Scientist: Which surface of the target does this nanobody cover?

Colleague: A patch of helices, strands and loops on a winged helix-turn-helix domain-containing protein from Gemmiger. All structures and binding outcomes here are computed predictions; nothing is measured.

Scientist: The target sequence is: MLPTQTECPLQYADIELWPDGRTLQHGVPVALSPTERALLAAFILQAGRALSRRQLLAQVWGVAGGLRTRTVDIHVNHLRRKLGPGLRLVTVFGVGYRLEREG

The starting nanobody is: QVQLVESGGGLVQPGGSLRLSCAASGIIFSLSLVGWYRQAPGKQRELVARSYSGYRTDYADSVKGRFTISRDNDKSTVYLQMNSLKPEDTAVYYCNIMYFNFRSNRIYSSWGQGTQVTVSS

Numbering runs sequentially along each chain, without an antibody scheme. Each trial mutates the incumbent, the best binder so far. What does p.Leu33Val in CDR1 do?

Colleague: The modelled interface improves, and Val33 is carried forward. Both side chains only graze target Leu10 and Leu45, so local contacts don't explain it. Elsewhere, the binder's framework gains packing against target Leu2 and Thr6.

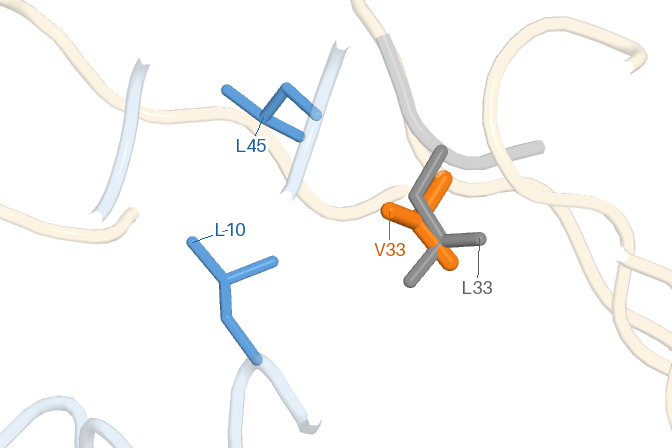
p.Leu33Val near target Leu10 and Leu45, with the old side chain gray, the new one orange and target residues blue. Throughout, dashed lines are the polar contacts of just the one model drawn; the text counts only contacts that most of the models share.

Scientist: What about p.Leu31Lys in CDR1, with p.Tyr52Val and p.Arg56Thr in CDR2?

Colleague: Together they make the modelled interface deteriorate. Lys31 loses leucine's packing on target Gln46, and neutral Thr56 loses arginine's salt bridge to target Glu102. Position 52 is marginal either way. Both losses could matter.

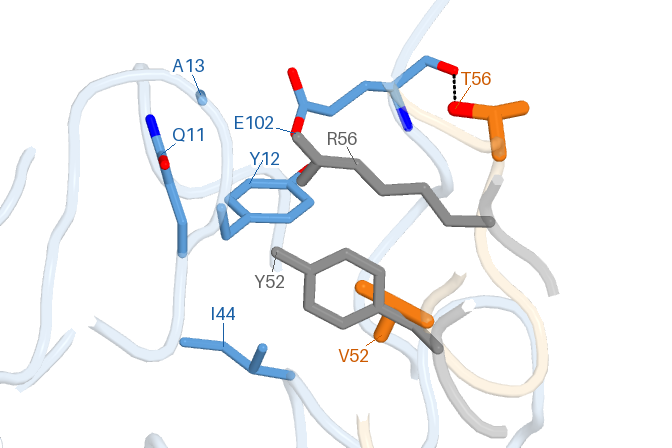
p.Arg56Thr and p.Tyr52Val with target Gln11, Ile44 and Glu102.

Scientist: And p.Tyr52His with p.Asn105Arg in CDR3?

Colleague: The modelled interface improves, so both join the incumbent. Asn105 engages only target Pro34. The longer arginine packs on target Pro34, Thr35 and Ala38, and hydrogen-bonds to Thr35 and the Val60 backbone. His52 has no lasting contact, which points toward arginine without isolating its effect.

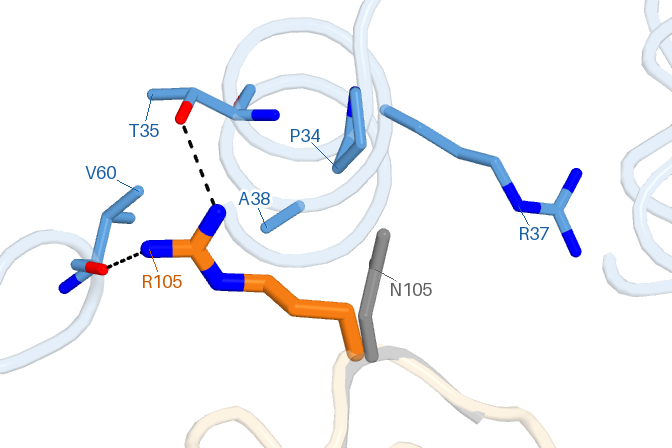
p.Asn105Arg with target Pro34, Thr35, Ala38 and Val60.

Scientist: How does p.Tyr99Trp in CDR3 fare?

Colleague: The modelled interface is essentially unchanged, and Tyr99 stays. Neither ring makes sustained contact with the target.

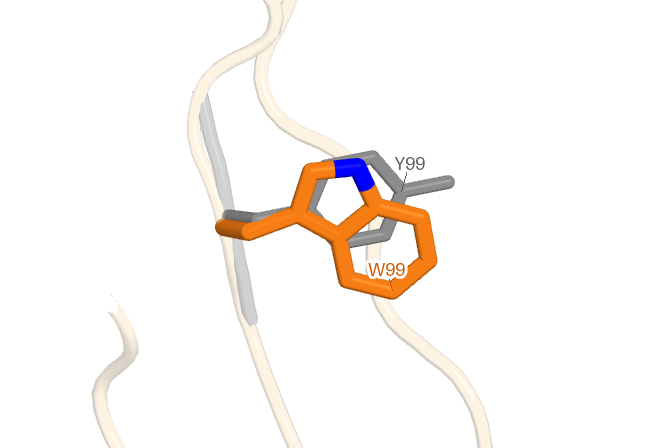
p.Tyr99Trp, with no target residue close enough to draw.

Scientist: Take p.Val33Ala, p.Arg56Tyr and, in CDR3, p.Phe102Tyr.

Colleague: With these, the modelled interface deteriorates. Tyr56 trades the salt bridge to target Glu102 for a hydrogen bond and packing. Tyr102 keeps phenylalanine's contacts with target Ala38, Ala42, Gln59 and Val60, and Ala33 remains peripheral. The binder also shifts, obscuring the cause.

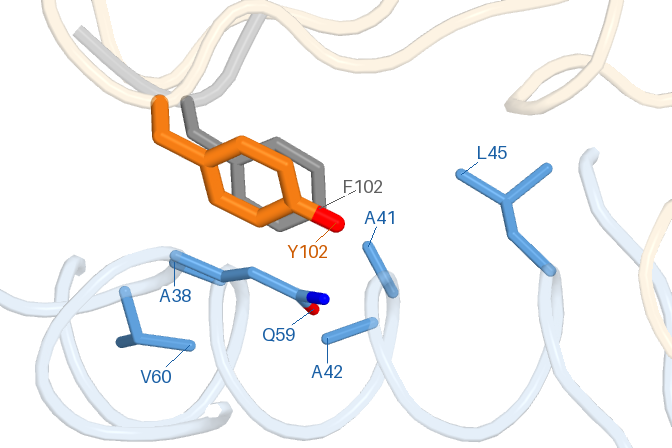
p.Phe102Tyr with target Ala38, Ala42, Gln59 and Val60.

Scientist: What if p.Phe100Trp, p.Phe102Tyr and p.Arg105Tyr come together in CDR3?

Colleague: The modelled interface deteriorates sharply, and the binder cannot be placed reliably. In the incumbent, Phe100 lies against target Leu10, Ala38 and Ala41. Larger rings might crowd this helix face, and tyrosine might miss Arg105's hydrogen bonds, but the new contacts are unknown.

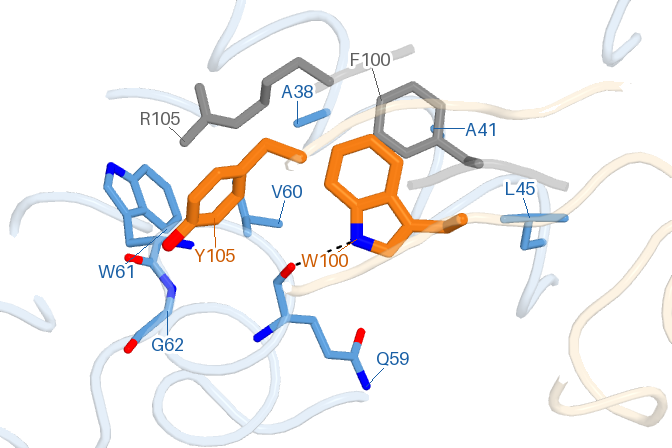
p.Arg105Tyr and p.Phe100Trp with target Ala38, Ala41, Gln59 and Val60.

Scientist: How about p.Arg56Asn with p.Met98Tyr in CDR3?

Colleague: A large deterioration of the modelled interface follows. Asn56 touches target Arg101 but gives up the salt bridge. Met98 spans target Cys8, Pro9 and Leu10, whereas Tyr98 keeps only Cys8, adding a hydrogen bond to its backbone. The binder moves, perhaps because the rigid ring fits poorly.

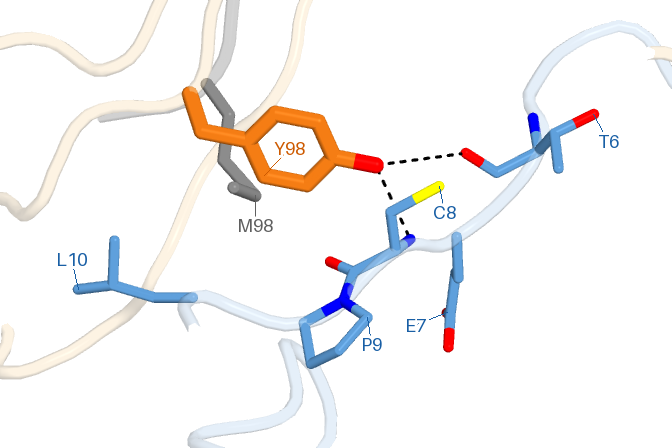
p.Met98Tyr with target Cys8, Pro9 and Leu10.

Scientist: What comes of p.Ser53Thr in CDR2 with p.Arg105Phe?

Colleague: The modelled interface deteriorates. Thr53 preserves serine's packing on target Leu45 and its hydrogen bond to that backbone. Phe105 still covers target Pro34 and Ala38, but its ring cannot donate arginine's hydrogen bonds, making it the likelier cause.

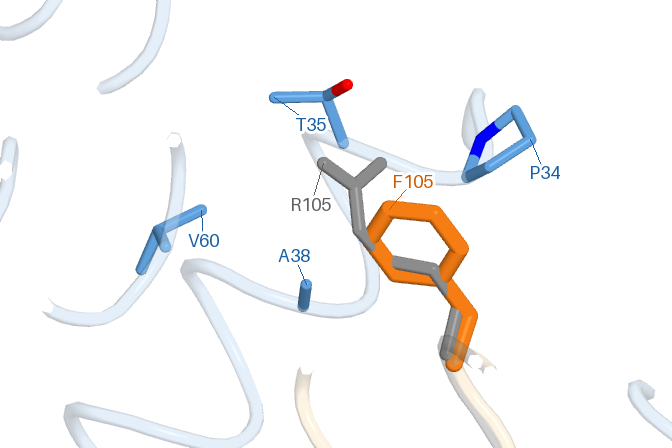
p.Arg105Phe with target Pro34, Thr35, Ala38 and Val60.

Scientist: And p.Tyr55Glu in CDR2 with p.Phe102Tyr?

Colleague: The modelled interface deteriorates severely, leaving no trustworthy placement. The incumbent's Tyr55 rests on target Ala47 and Arg101, and glutamate removes that ring. Tyr102 appears in several setbacks, but always with other mutations, so its share is uncertain.

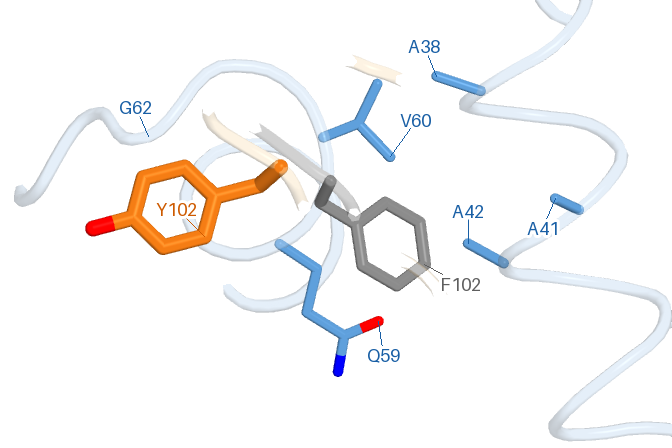
p.Phe102Tyr with target Ala38, Ala42, Gln59 and Val60.

Scientist: Consider p.Tyr55Gly, p.Arg105Gly and, in CDR3, p.Ile107Val.

Colleague: These bring a steep deterioration in the modelled interface. Gly55 loses its hold on the target, Gly105 merely brushes target Arg37, and the binder shifts. Val107 keeps isoleucine's packing on target Leu10, Leu17 and Pro19, so the glycines, which remove side chains and can loosen loops, are more suspect.

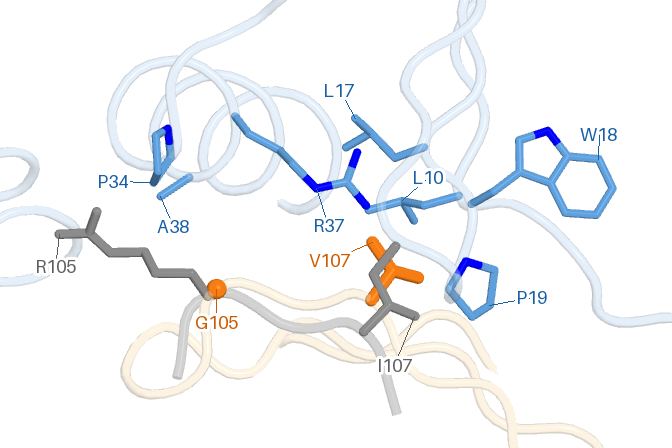
p.Ile107Val and p.Arg105Gly with target Leu10, Leu17, Pro19, Pro34 and Arg37.

Scientist: What happens with p.Phe102Gly and neighbouring p.Arg103Phe?

Colleague: The modelled interface deteriorates greatly, with no dependable binding position. Arg103 has no regular target partner, while Phe102 covers target Ala38, Ala42, Gln59 and Val60. A ring one position along apparently cannot replace that packing.

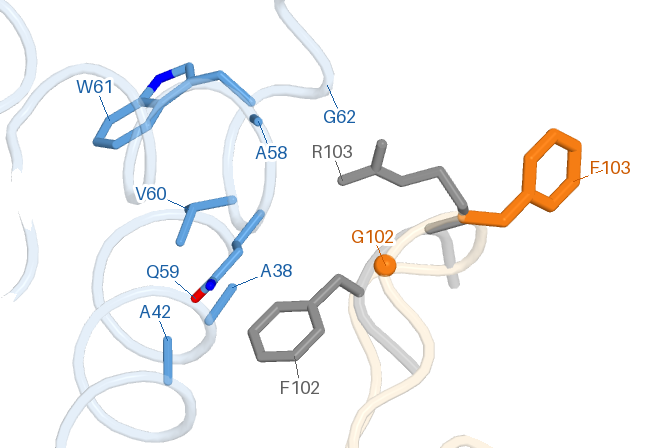
p.Phe102Gly and p.Arg103Phe with target Ala38, Ala42, Gln59 and Val60.

Scientist: And p.Arg105Phe by itself?

Colleague: Alone, it makes the modelled interface deteriorate sharply. The hydrogen bonds to target Thr35 and Val60 disappear, and binder Phe100 leaves target Leu10. Packing alone seems insufficient at position 105. The contacts don't explain why the setback is smaller alongside Thr53.

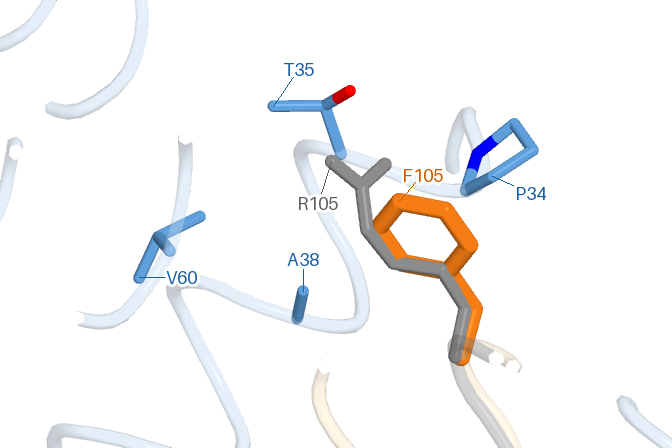
p.Arg105Phe with target Pro34, Thr35, Ala38 and Val60.

Scientist: What about p.Gly54Asp in CDR2 with p.Met98Ile and p.Ile107Val?

Colleague: The modelled interface improves, and all three are kept. Where glycine offers no contact, Asp54 forms a salt bridge with target Arg101, although binder Tyr55 loses its packing there. Ile98 retains target Cys8, Pro9 and Leu10, and Val107 adds target Trp18. Charge pairing plausibly helps, but the trial cannot apportion credit.

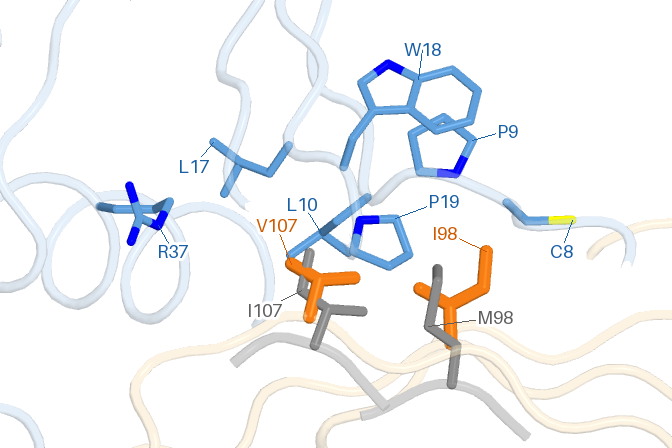
p.Ile107Val and p.Met98Ile with target Cys8, Pro9, Leu10, Leu17, Trp18 and Pro19.

Scientist: How do p.Ser53Asn and p.Phe100Tyr fare?

Colleague: Under this pair, the modelled interface deteriorates greatly. Asn53 keeps the packing and backbone hydrogen bond at target Leu45. Tyr100 retains target Ala38 and Ala41 but loses Arg37, which Phe100 touches in the current incumbent. That modest change hardly explains so large a decline.

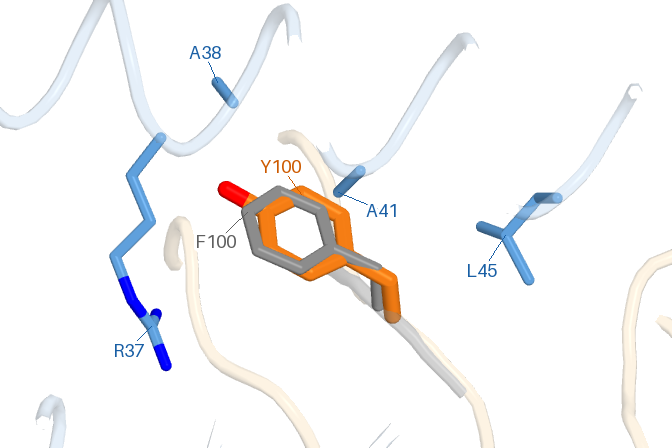
p.Phe100Tyr with target Arg37, Ala38 and Ala41.

Scientist: And p.Ser53Leu?

Colleague: The modelled interface deteriorates severely. Leucine still packs on target Leu45 but has no hydroxyl to bond with its backbone, and binder Leu31 loses target Gln46. Given the asparagine trial, small size may matter as well as hydrogen bonding.

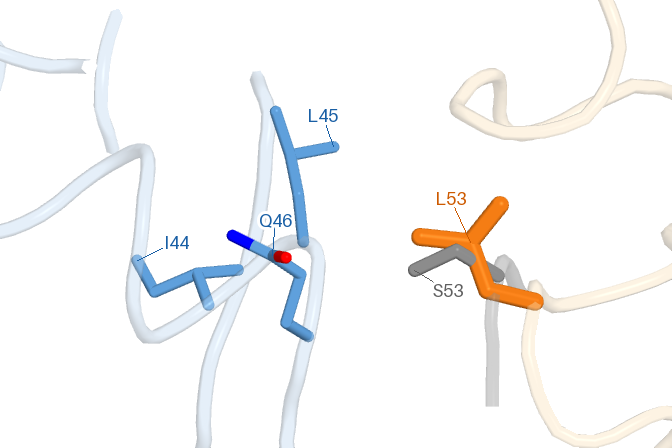
p.Ser53Leu with target Ile44, Leu45 and Gln46.

Scientist: Take p.Ser32Ala in CDR1 with p.Ile98Trp and p.Val107Met.

Colleague: The result is a large deterioration of the modelled interface. Trp98 leaves target Pro9 and Leu10, reaching Glu7, Pro19 and the Thr6 backbone instead. Met107 loses target Leu17 and Trp18, and Ala32 loses a faint touch on target Leu45. The binder shifts, as it does with Tyr98, suggesting that aromatic bulk fits poorly there.

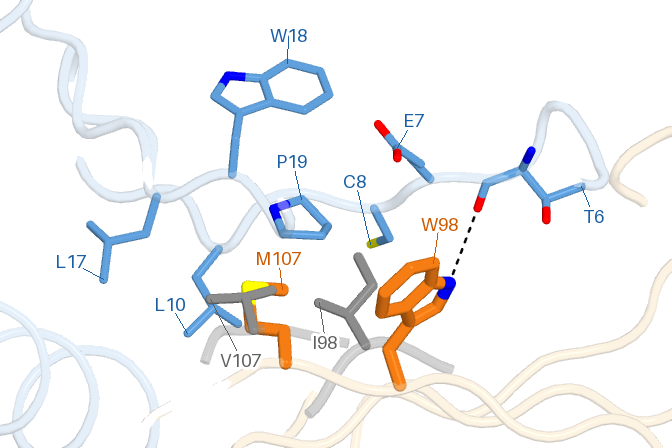
p.Val107Met and p.Ile98Trp with target Thr6, Cys8, Leu10, Leu17, Trp18 and Pro19.

Scientist: What does p.Asp54Pro do?

Colleague: It makes the modelled interface deteriorate. The salt bridge to target Arg101 goes, and renewed packing there by binder Tyr55 apparently cannot compensate. This supports a role for aspartate's charge, though proline also constrains the backbone.

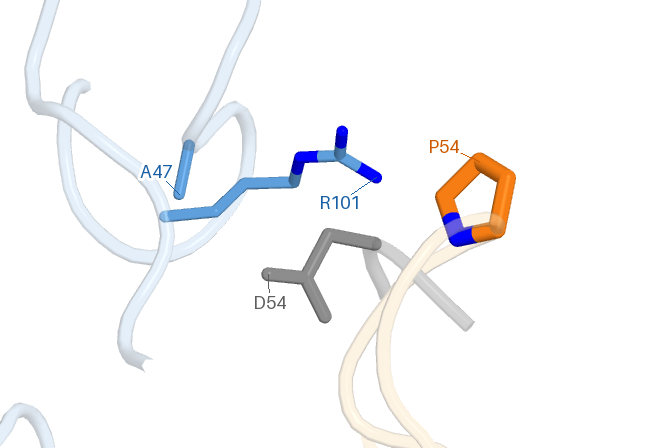
p.Asp54Pro with target Ala47 and Arg101.

Scientist: And p.Leu31Ala?

Colleague: The modelled interface deteriorates sharply. Alanine loses target Gln46 and just skims Leu45, while binder Asp54 loses packing on target Arg101. Lysine also misses Gln46, so leucine's branched, nonpolar shape probably matters.

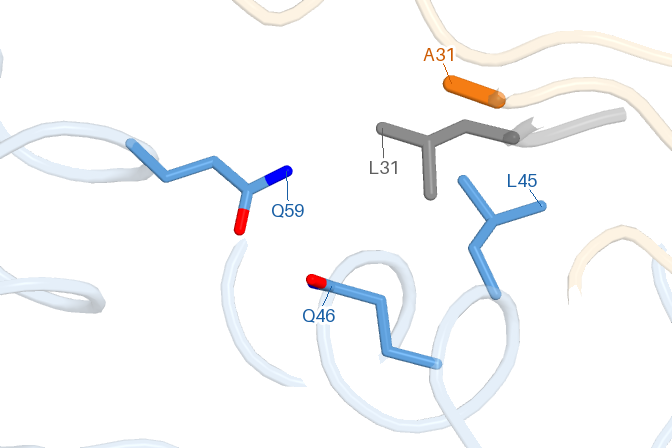
p.Leu31Ala with target Leu45, Gln46 and Gln59.

Scientist: Which design is best overall?

Colleague: The one carrying p.Leu33Val, p.Tyr52His, p.Gly54Asp, p.Met98Ile, p.Asn105Arg and p.Ile107Val. Its modelled interface is confidently predicted and greatly improved over the start.

Its sequence is: QVQLVESGGGLVQPGGSLRLSCAASGIIFSLSVVGWYRQAPGKQRELVARSHSDYRTDYADSVKGRFTISRDNDKSTVYLQMNSLKPEDTAVYYCNIIYFNFRSRRVYSSWGQGTQVTVSS

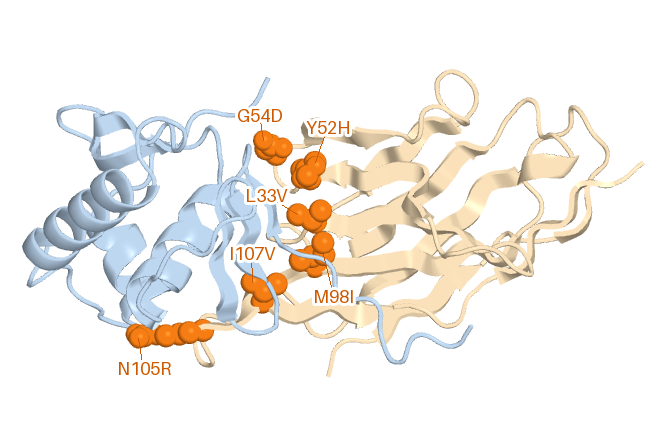
The final complex, with the target pale blue, the binder pale orange and side chains that differ from the start as orange spheres.

Scientist: So what does this target want from a binder?

Colleague: The predictions favor a nonpolar CDR3 core. Binder Phe100 and Phe102 cover the helix bearing target Ala38, Ala41 and Ala42, while aliphatic Ile98 and Val107 cover target Cys8 to Leu10 and Leu17 to Pro19. Binder Leu31 supplies packing against target Gln46.

Around that core, they favor specific polar partners: binder Arg105 hydrogen-bonding to target Thr35, a small donor like binder Ser53 for the target's Leu45 backbone, and binder Asp54 and Arg56 pairing with target Arg101 and Glu102.

Single mutations argue against shrinking binder Leu31, putting nonpolar residues at 53 or 105, or placing proline at 54. Combined mutations argue, less conclusively, against aromatics at 98, removing the charge at 56, and replacing either core phenylalanine.